Biochemist: The target is the DUF504 domain-containing protein from Chloroflexota, and the binder is a nanobody.
Target sequence: MAYSVIVHLMNEDPLLAETERLPEPGDVTMTLSHARRRDGRRPHYLTQGITEIILPMHRVSFIEVVPDEKEEEEEVVFYRD
Starting nanobody: QVQLVESGGGLVQAGGSLRLSCAASGFTISKDFVYWYRQAPGKEREWVAAIYGGYNITEYADSVKGRFTISRDNAKNTVYLQMNSLKPEDTAVYYCYVNRGEEYWGQGTQVTVSA

Computed backbone of the complex, before any changes:
Amino acid sequence: MAYSVIVHLMNEDPLLAETERLPEPGDVTMTLSHARRRDGRRPHYLTQGITEIILPMHRVSFIEVVPDEKEEEEEVVFYRD
Amino acid sequence: QVQLVESGGGLVQAGGSLRLSCAASGFTISKDFVYWYRQAPGKEREWVAAIYGGYNITEYADSVKGRFTISRDNAKNTVYLQMNSLKPEDTAVYYCYVNRGEEYWGQGTQVTVSA
């Protein structure tokens, strides 16, 4: 089970990524898979081919959790058709 | 295998409209961030619009806000770009793009806006 997240960083542009678990109180790091820029491109500071990074939580401003597609489908089900 | 196929480009007069399509295969667009980029002659590719995740969360470049609308049809695994009030400066090859750890581009579709 993976979450799609937008990670807002201190003094850096946000990263889009996946994570297997959302941060909990007291976590000092989080692991991000396939980190990329908001525009989808590879960040210049990541080596090509790297699939995971470990991010210190003190660099994180806040995290947006992208909703699951099933929640969108349930909302649409209430259409009159 | 991830594939993206754009269509819907063409020649249109300024002020006109076109709708571009990006048919995706090898992944489900409802779980990913899908982008439109464009490249005018002699320029670098530039980001145009994005649609995110399971909701219709969208973002647009300032140059196209209010004129372009990105949308998707999850049943057809297809992303659209509705382009209204077209200007000559919108002339470019339009590309569909995803990054799933590797970057994937479509072949592009030409949009030409005549004065």
């Amino acid at each position: 089970m993976a979450y799609s997240v937008i990670v807002h960083l201190m003094n850096e542009d946000p990263l889009l990524a996946e994570t297997e678990r959302l941060p909990e109180p007291g976590d000092v790091t989080m692991t991000l898979s396939h980190a990329r820029r908001r525009d989808g491109r590879r960040p210049h500071y990541l080596t090509q081919g790297i699939t995971e990074i470990i991010l210190p939580m003190h660099r994180v401003s806040f995290i947006e959790v992208v909703p699951d597609e099933k929640e969108e489908e349930e909302e649409v089900v209430f259409y009159r058709d | 295998q991830v594939q993206l196929v754009e269509s819907g480009g063409g020649l249109v007069q300024a002020g006109g409209s076109l709708r571009l399509s990006c048919a995706a295969s090898g992944f489900t667009i409802s779980k990913d961030f899908v982008y439109w980029y464009r490249q005018a002659p002699g320029k670098e590719r530039e980001w145009v619009a994005a649609i995110y995740g399971g909701y219709n969360i969208t973002e647009y470049a300032d140059s196209v806000k209010g004129r372009f609308t990105i949308s998707r049809d999850n049943a057809k695994n297809t992303v659209y770009l509705q382009m209204n009030s077209l200007k000559p400066e919108d002339t470019a090859v339009y590309y569909c793009y995803v990054n799933r750890g590797e970057e994937y581009w479509g072949q592009g579709t030409q949009v030409t806006v005549s004065a």
Residues are numbered sequentially along each chain. Structures and outcomes alike are computed, the outcomes from scoring the modelled interface, and none is measured by experiment. The first mutation is Tyr35→His, in CDR1. Tyr35's side chain hydrogen-bonds to the backbone of the target's Arg38 and Gly40 and lies against Arg38, Asp39 and Gly40. What does histidine do?

Structural biologist: The design is predicted to bind about as well as the parent, which stays as it was. His35 hydrogen-bonds to the backbone of Asp39 and still touches Asp39 and Gly40. Histidine is also a polar aromatic residue, which probably lets it stand in for tyrosine.

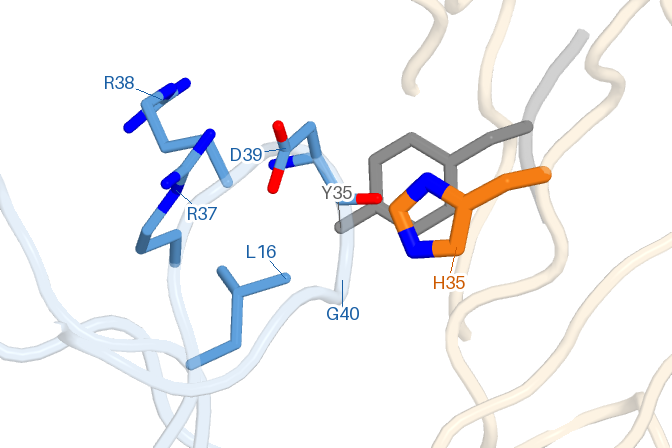
Tyr35→His, with the old side chain in gray, the new one in orange and target residues including Arg38, Asp39 and Gly40 in blue. These views use one predicted model apiece and draw its polar contacts as dashes; a bond that most other predictions lack is treated as absent in the text.

Biochemist: Next is Phe33→Ser, also in CDR1. Phe33 sits against the target's Ile6, Leu16 and Val66.

Structural biologist: This mutation is predicted to destabilize the complex, so the parent is kept. The model doesn't place Ser33 reliably, and no new contacts can be read from it. The likely cost is the loss of a large hydrophobic side chain from a greasy patch, where a small polar one offers little in return.

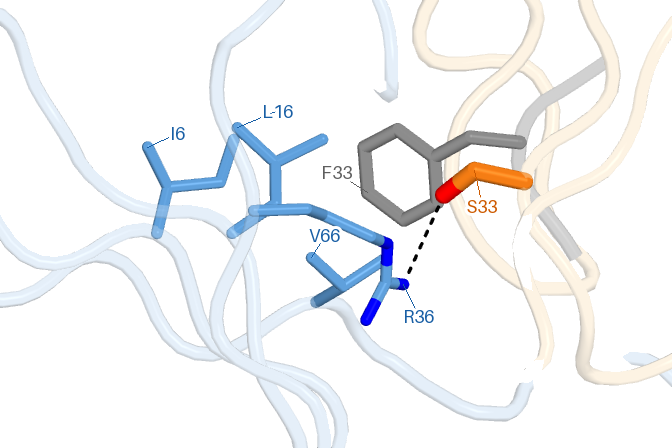
Phe33→Ser, shown with the target's Ile6, Leu16, Arg36 and Val66.

Biochemist: In CDR2, Tyr52→Thr. Tyr52 rests against the target's Ile6.

Structural biologist: The threonine design is expected to be a weaker binder, and the parent is unchanged. Thr52's position is uncertain in the model. Threonine is much smaller and has no ring, so it probably covers Ile6 less well.

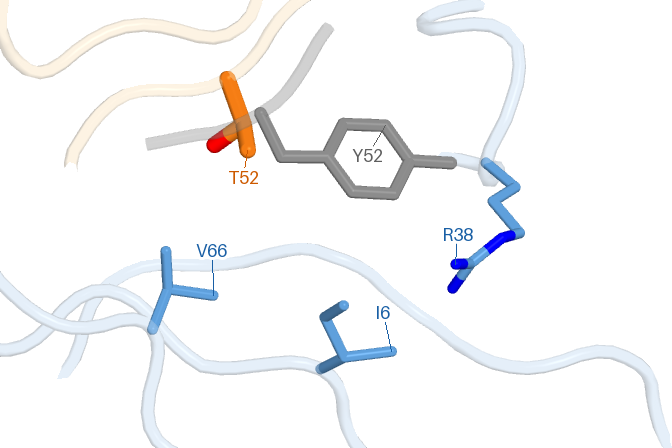
Tyr52→Thr, shown with the target's Ile6, Arg38 and Val66.

Biochemist: Now CDR3, with Tyr97→Glu. Tyr97's side chain hydrogen-bonds to the backbone of the target's Gly40 and makes contact with Gly40 and Arg41.

Structural biologist: Glutamate here is predicted to destabilize the complex, so the parent stands. The new side chain has no dependable position. A negative charge near Arg41 might look attractive, but it doesn't seem to make up for the lost aromatic ring.

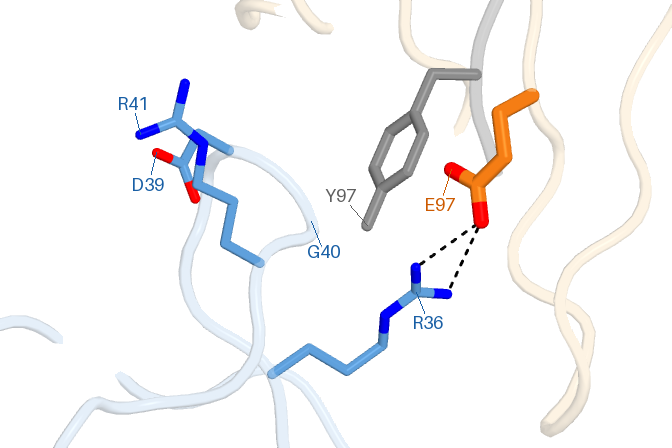
Tyr97→Glu, shown with the target's Arg36, Asp39, Gly40 and Arg41.

Biochemist: Back in CDR1, Asp32→Glu keeps the charge and lengthens the side chain. Asp32 has only a marginal contact with the target's Arg36.

Structural biologist: It is predicted to stabilize the complex, and Glu32 is carried forward in the new parent. The contacts don't explain this: Glu32 holds no lasting contact with the target, and the neighbouring Ser30 loses its hydrogen bond to the target's Glu69.

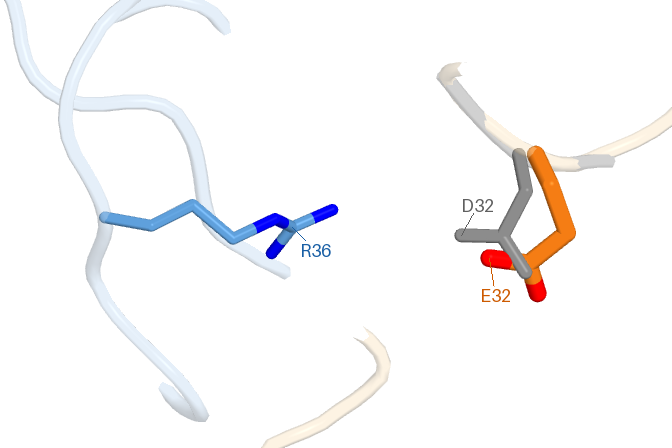
Asp32→Glu, shown with the target's Arg36.

Biochemist: On that parent, Tyr35→Pro. Tyr35 has the same contacts as before, with hydrogen bonds to the backbone of Arg38 and Gly40.

Structural biologist: The proline design is expected to be a much weaker binder, and the parent remains. Pro35 can't be placed with confidence. Its side chain cannot form hydrogen bonds, so those made by Tyr35 are presumably lost.

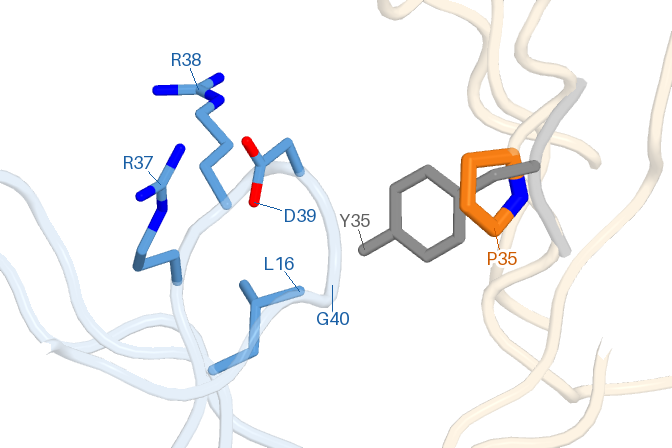
Tyr35→Pro, laid onto the earlier design's pose, with the target's Arg38, Asp39 and Gly40 among the residues drawn.

Biochemist: Phe33→Leu swaps one hydrophobic residue for another. In this parent, Phe33 lies against the target's Leu16.

Structural biologist: It is predicted to destabilize the complex strongly, and Phe33 stays. The model gives no trustworthy position for Leu33. Since leucine is hydrophobic too, greasiness alone is apparently not enough; the larger, flat aromatic ring seems to matter.

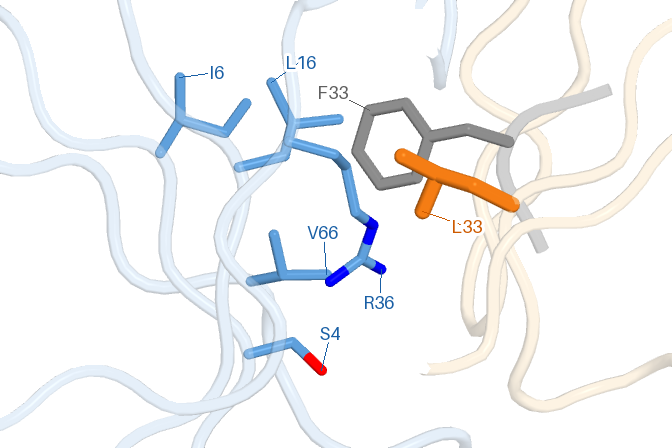
Phe33→Leu, shown with the target's Ser4, Ile6, Leu16, Arg36 and Val66.

Biochemist: What about Tyr97→Lys? Tyr97 still hydrogen-bonds to the backbone of Gly40 and touches Gly40 and Arg41.

Structural biologist: Lysine is expected to give a far weaker binder, so the parent is retained. Lys97 isn't placed reliably. Like glutamate it lacks the ring, and its positive charge probably sits poorly near the target's Arg41.

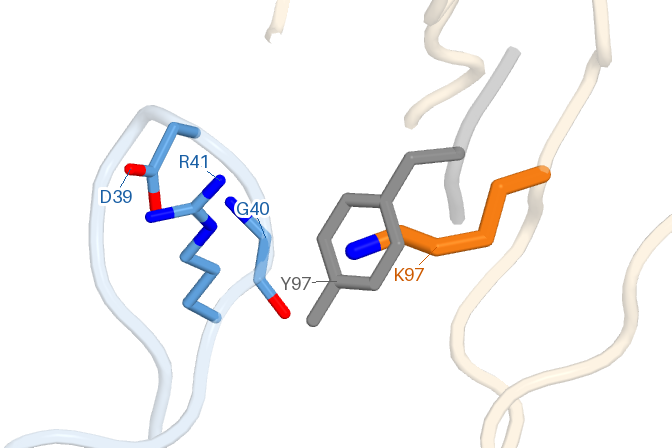
Tyr97→Lys, shown with the target's Asp39, Gly40 and Arg41.

Biochemist: Gly101→Leu is further along CDR3. Gly101 makes only a fleeting contact with the target's His34.

Structural biologist: The complex is predicted to be destabilized, and the parent doesn't change. Leu101 has just a slight contact with the target's Thr51. Elsewhere, Tyr52 leaves Val66, Asn99 leaves Arg36, and Gly54 loses its backbone-to-backbone hydrogen bond with Pro67, while Glu59 gains contact with Arg38. The bulkier side chain may disturb its surroundings more than it helps.

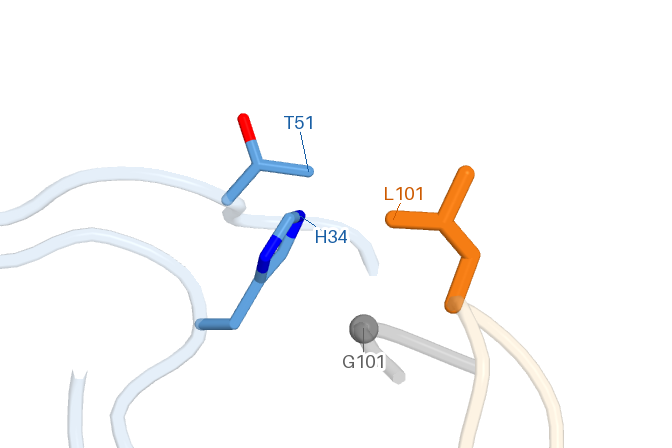
Gly101→Leu, shown with the target's His34 and Thr51.

Biochemist: Tyr52→Trp returns to CDR2 with a larger ring. In this parent, Tyr52 touches the target's Val66.

Structural biologist: Predicted affinity is essentially unchanged, and the parent keeps Tyr52. Trp52 lies against Ile6 and Arg38. Phe33 also reaches Ser4 and Tyr55 reaches Lys70, but Gly54's hydrogen bond with Pro67 goes. Tryptophan is aromatic as well, which may be why it is tolerated where threonine is not.

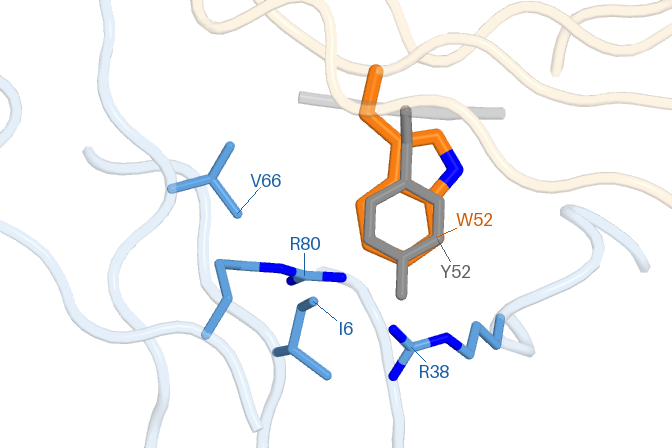
Tyr52→Trp, with the target's Ile6, Arg38 and Val66 among the residues drawn.

Biochemist: Then Tyr35→Lys, which puts a charge where Tyr35 hydrogen-bonds to the backbone of Arg38 and Gly40.

Structural biologist: This one is predicted to be strongly destabilizing, and the parent is kept. Lys35 has no dependable position. A positive charge is probably unwelcome beside the target's Arg38, and the aromatic ring is gone.

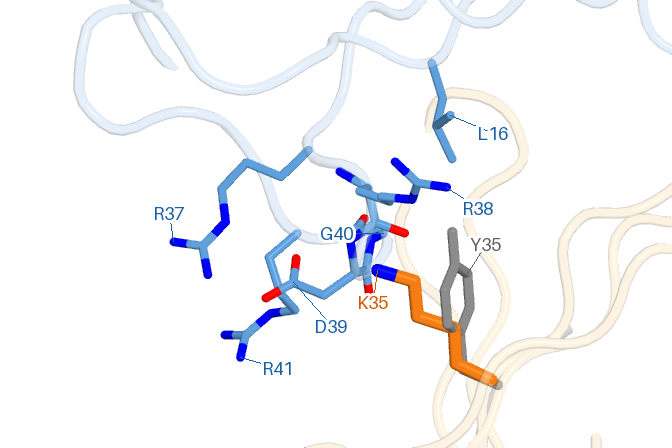
Tyr35→Lys, laid onto the earlier design's pose, with the target's Arg38, Asp39, Gly40 and Arg41 among the residues drawn.

Biochemist: And Tyr35→Ile, replacing the same contacts with a hydrophobic side chain?

Structural biologist: The isoleucine design is expected to bind far more weakly, leaving the parent in place. Its new side chain is again poorly defined. Isoleucine has neither a ring nor a hydrogen-bonding group, so it likely can't replace what tyrosine does.

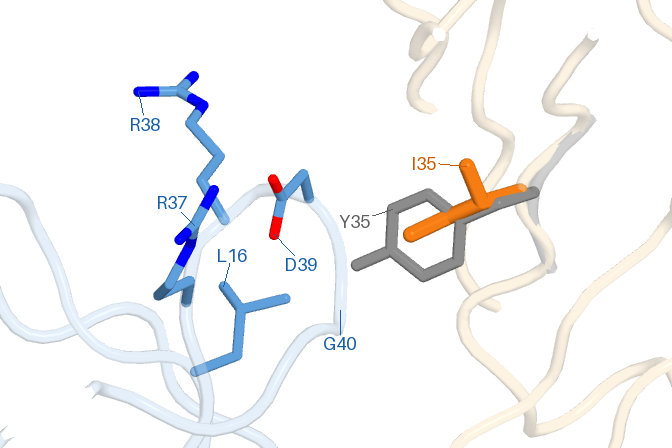
Tyr35→Ile, laid onto the earlier design's pose, with the target's Arg38, Asp39 and Gly40 among the residues drawn.

Biochemist: Tyr55→Asp is in CDR2. Tyr55 rests on the target's Pro67 and hydrogen-bonds to Glu72.

Structural biologist: There is no real change in predicted binding, and the parent keeps Tyr55. Asp55 only grazes Pro67, and the hydrogen bond to Glu72 is absent. Tyr55's own contacts therefore seem to contribute little.

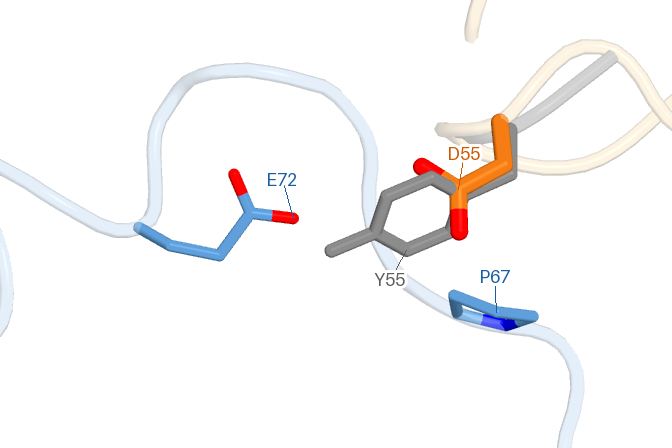
Tyr55→Asp, shown with the target's Pro67 and Glu72.

Biochemist: At the same position, Tyr55→Pro, again giving up tyrosine's contacts with Pro67 and Glu72.

Structural biologist: Proline is predicted to destabilize the complex, so the parent holds. Pro55 has a faint contact with Glu72. Lys31 gains contact with Glu69, but Tyr52 loses Val66. Proline's stiffness may not suit this loop.

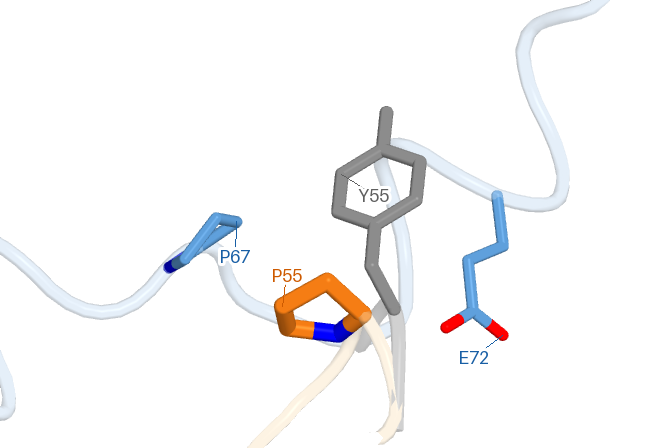
Tyr55→Pro, shown with the target's Pro67 and Glu72.

Biochemist: Gly53→Leu adds a side chain in CDR2 where glycine only brushes the target's Val66 and Pro67.

Structural biologist: The design is expected to be a weaker binder, and Gly53 stays in the parent. Leu53 does settle against Val66, and Glu59 gains contact with Arg38. But Tyr52 loses Val66, and Gly54 its hydrogen bond with Pro67. Leucine may simply be taking over a surface that Tyr52 already covered.

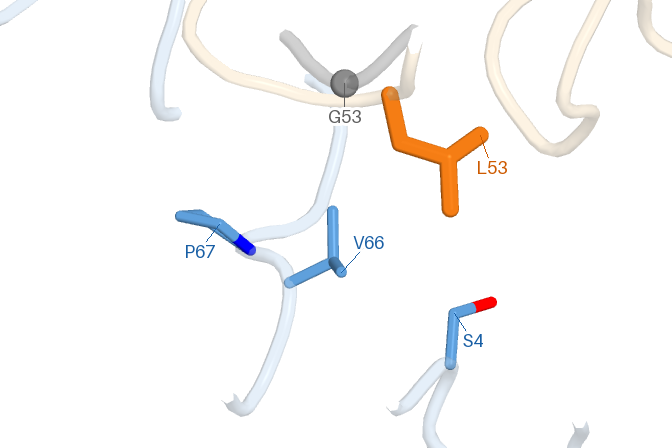
Gly53→Leu, shown with the target's Ser4, Val66 and Pro67.

Biochemist: Ser30→Asp, in CDR1, introduces a negative charge. In this parent, Ser30 has no lasting contact with the target.

Structural biologist: It is predicted to be destabilizing, and the parent is unaltered. Asp30 makes no lasting contact either, and Gly54's hydrogen bond with Pro67 disappears. Repulsion from the target's nearby Glu69 is a plausible reason.

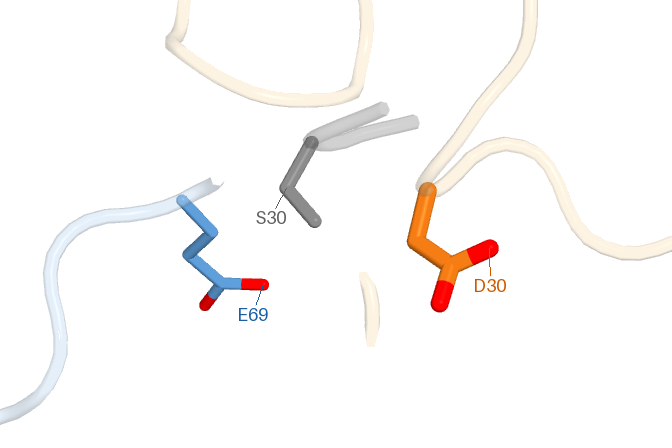
Ser30→Asp, shown with the target's Glu69.

Biochemist: Tyr55→Ser puts a small polar residue where Tyr55 touches Pro67 and hydrogen-bonds to Glu72.

Structural biologist: This mutation is predicted to stabilize the complex, and the new parent carries Ser55 alongside Glu32. Ser55 sits against Glu69. Both of tyrosine's contacts are gone, as is Gly54's hydrogen bond with Pro67, so the contact list doesn't account for the gain.

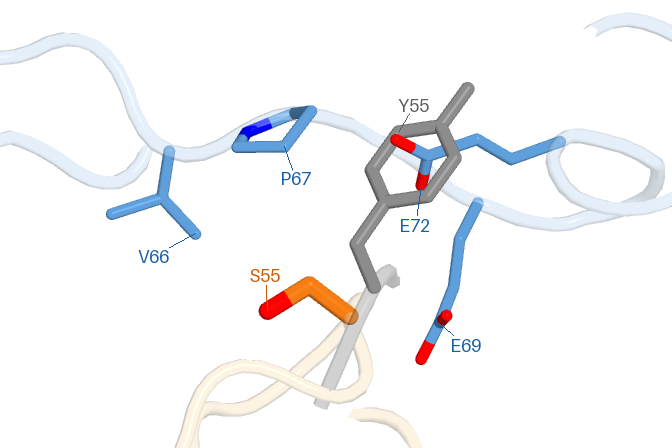
Tyr55→Ser, shown with the target's Val66, Pro67, Glu69 and Glu72.

Biochemist: On the Glu32/Ser55 parent, Gly53→Lys. Gly53 still only brushes Val66 and Pro67.

Structural biologist: The lysine design is expected to be a stronger binder and becomes the parent. Lys53 hydrogen-bonds to the target's Ser4, and Phe33 gains contact with Ser4 too. A long polar side chain probably suits this spot because it can make a hydrogen bond that leucine cannot.

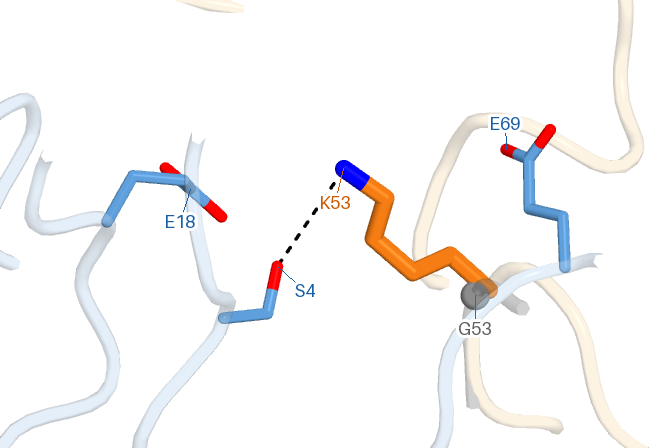
Gly53→Lys, shown with the target's Ser4, Glu18 and Glu69.

Biochemist: Which design is the best overall?

Structural biologist: It is this latest parent, with Asp32→Glu/Gly53→Lys/Tyr55→Ser, predicted to be a far stronger binder than the start, though its modelled interface is only moderately certain.
Final nanobody: QVQLVESGGGLVQAGGSLRLSCAASGFTISKEFVYWYRQAPGKEREWVAAIYKGSNITEYADSVKGRFTISRDNAKNTVYLQMNSLKPEDTAVYYCYVNRGEEYWGQGTQVTVSA

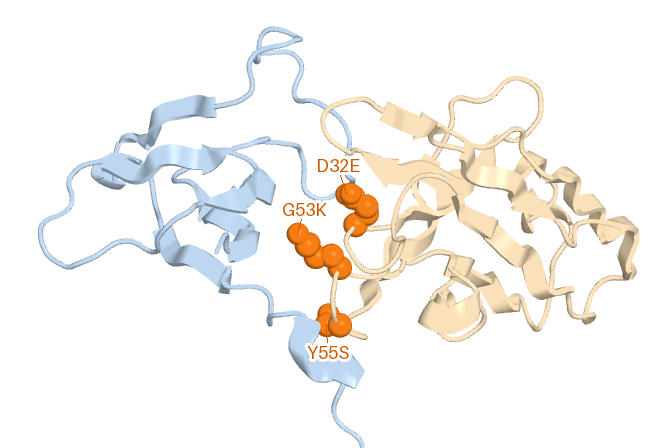
The whole final complex, with the target in pale blue, the binder in pale orange and the side chains that differ from the start as orange spheres.

Biochemist: So what does this target want from a binder?

Structural biologist: The predictions favor aromatic residues at the core. Position 33 wants phenylalanine against Leu16, Val66 and Ser4; serine and leucine both do worse. Position 52 wants a large ring near Ile6 and Val66, either tyrosine or tryptophan. Position 35 wants a polar aromatic side chain that can hydrogen-bond to the backbone of the loop at Arg38 to Gly40: tyrosine or histidine, not proline, lysine or isoleucine. Tyrosine is also favored at position 97, where either charge is worse.

Around this core, the final model pairs the binder's Glu59 with Arg38, Glu103 with Arg41, and Lys31 with Glu69. Those pairings suit the charges but were never tested by mutation. At the CDR2 edge, position 53 favors lysine over glycine, and glycine over leucine. Position 55 favors serine, tolerates aspartate and disfavors proline. Glutamate at position 32 is also favored, for reasons the contacts don't show.

What to avoid is a negative charge at position 30, near Glu69, and bulk at position 101. Whether any of these designs really binds is still unknown.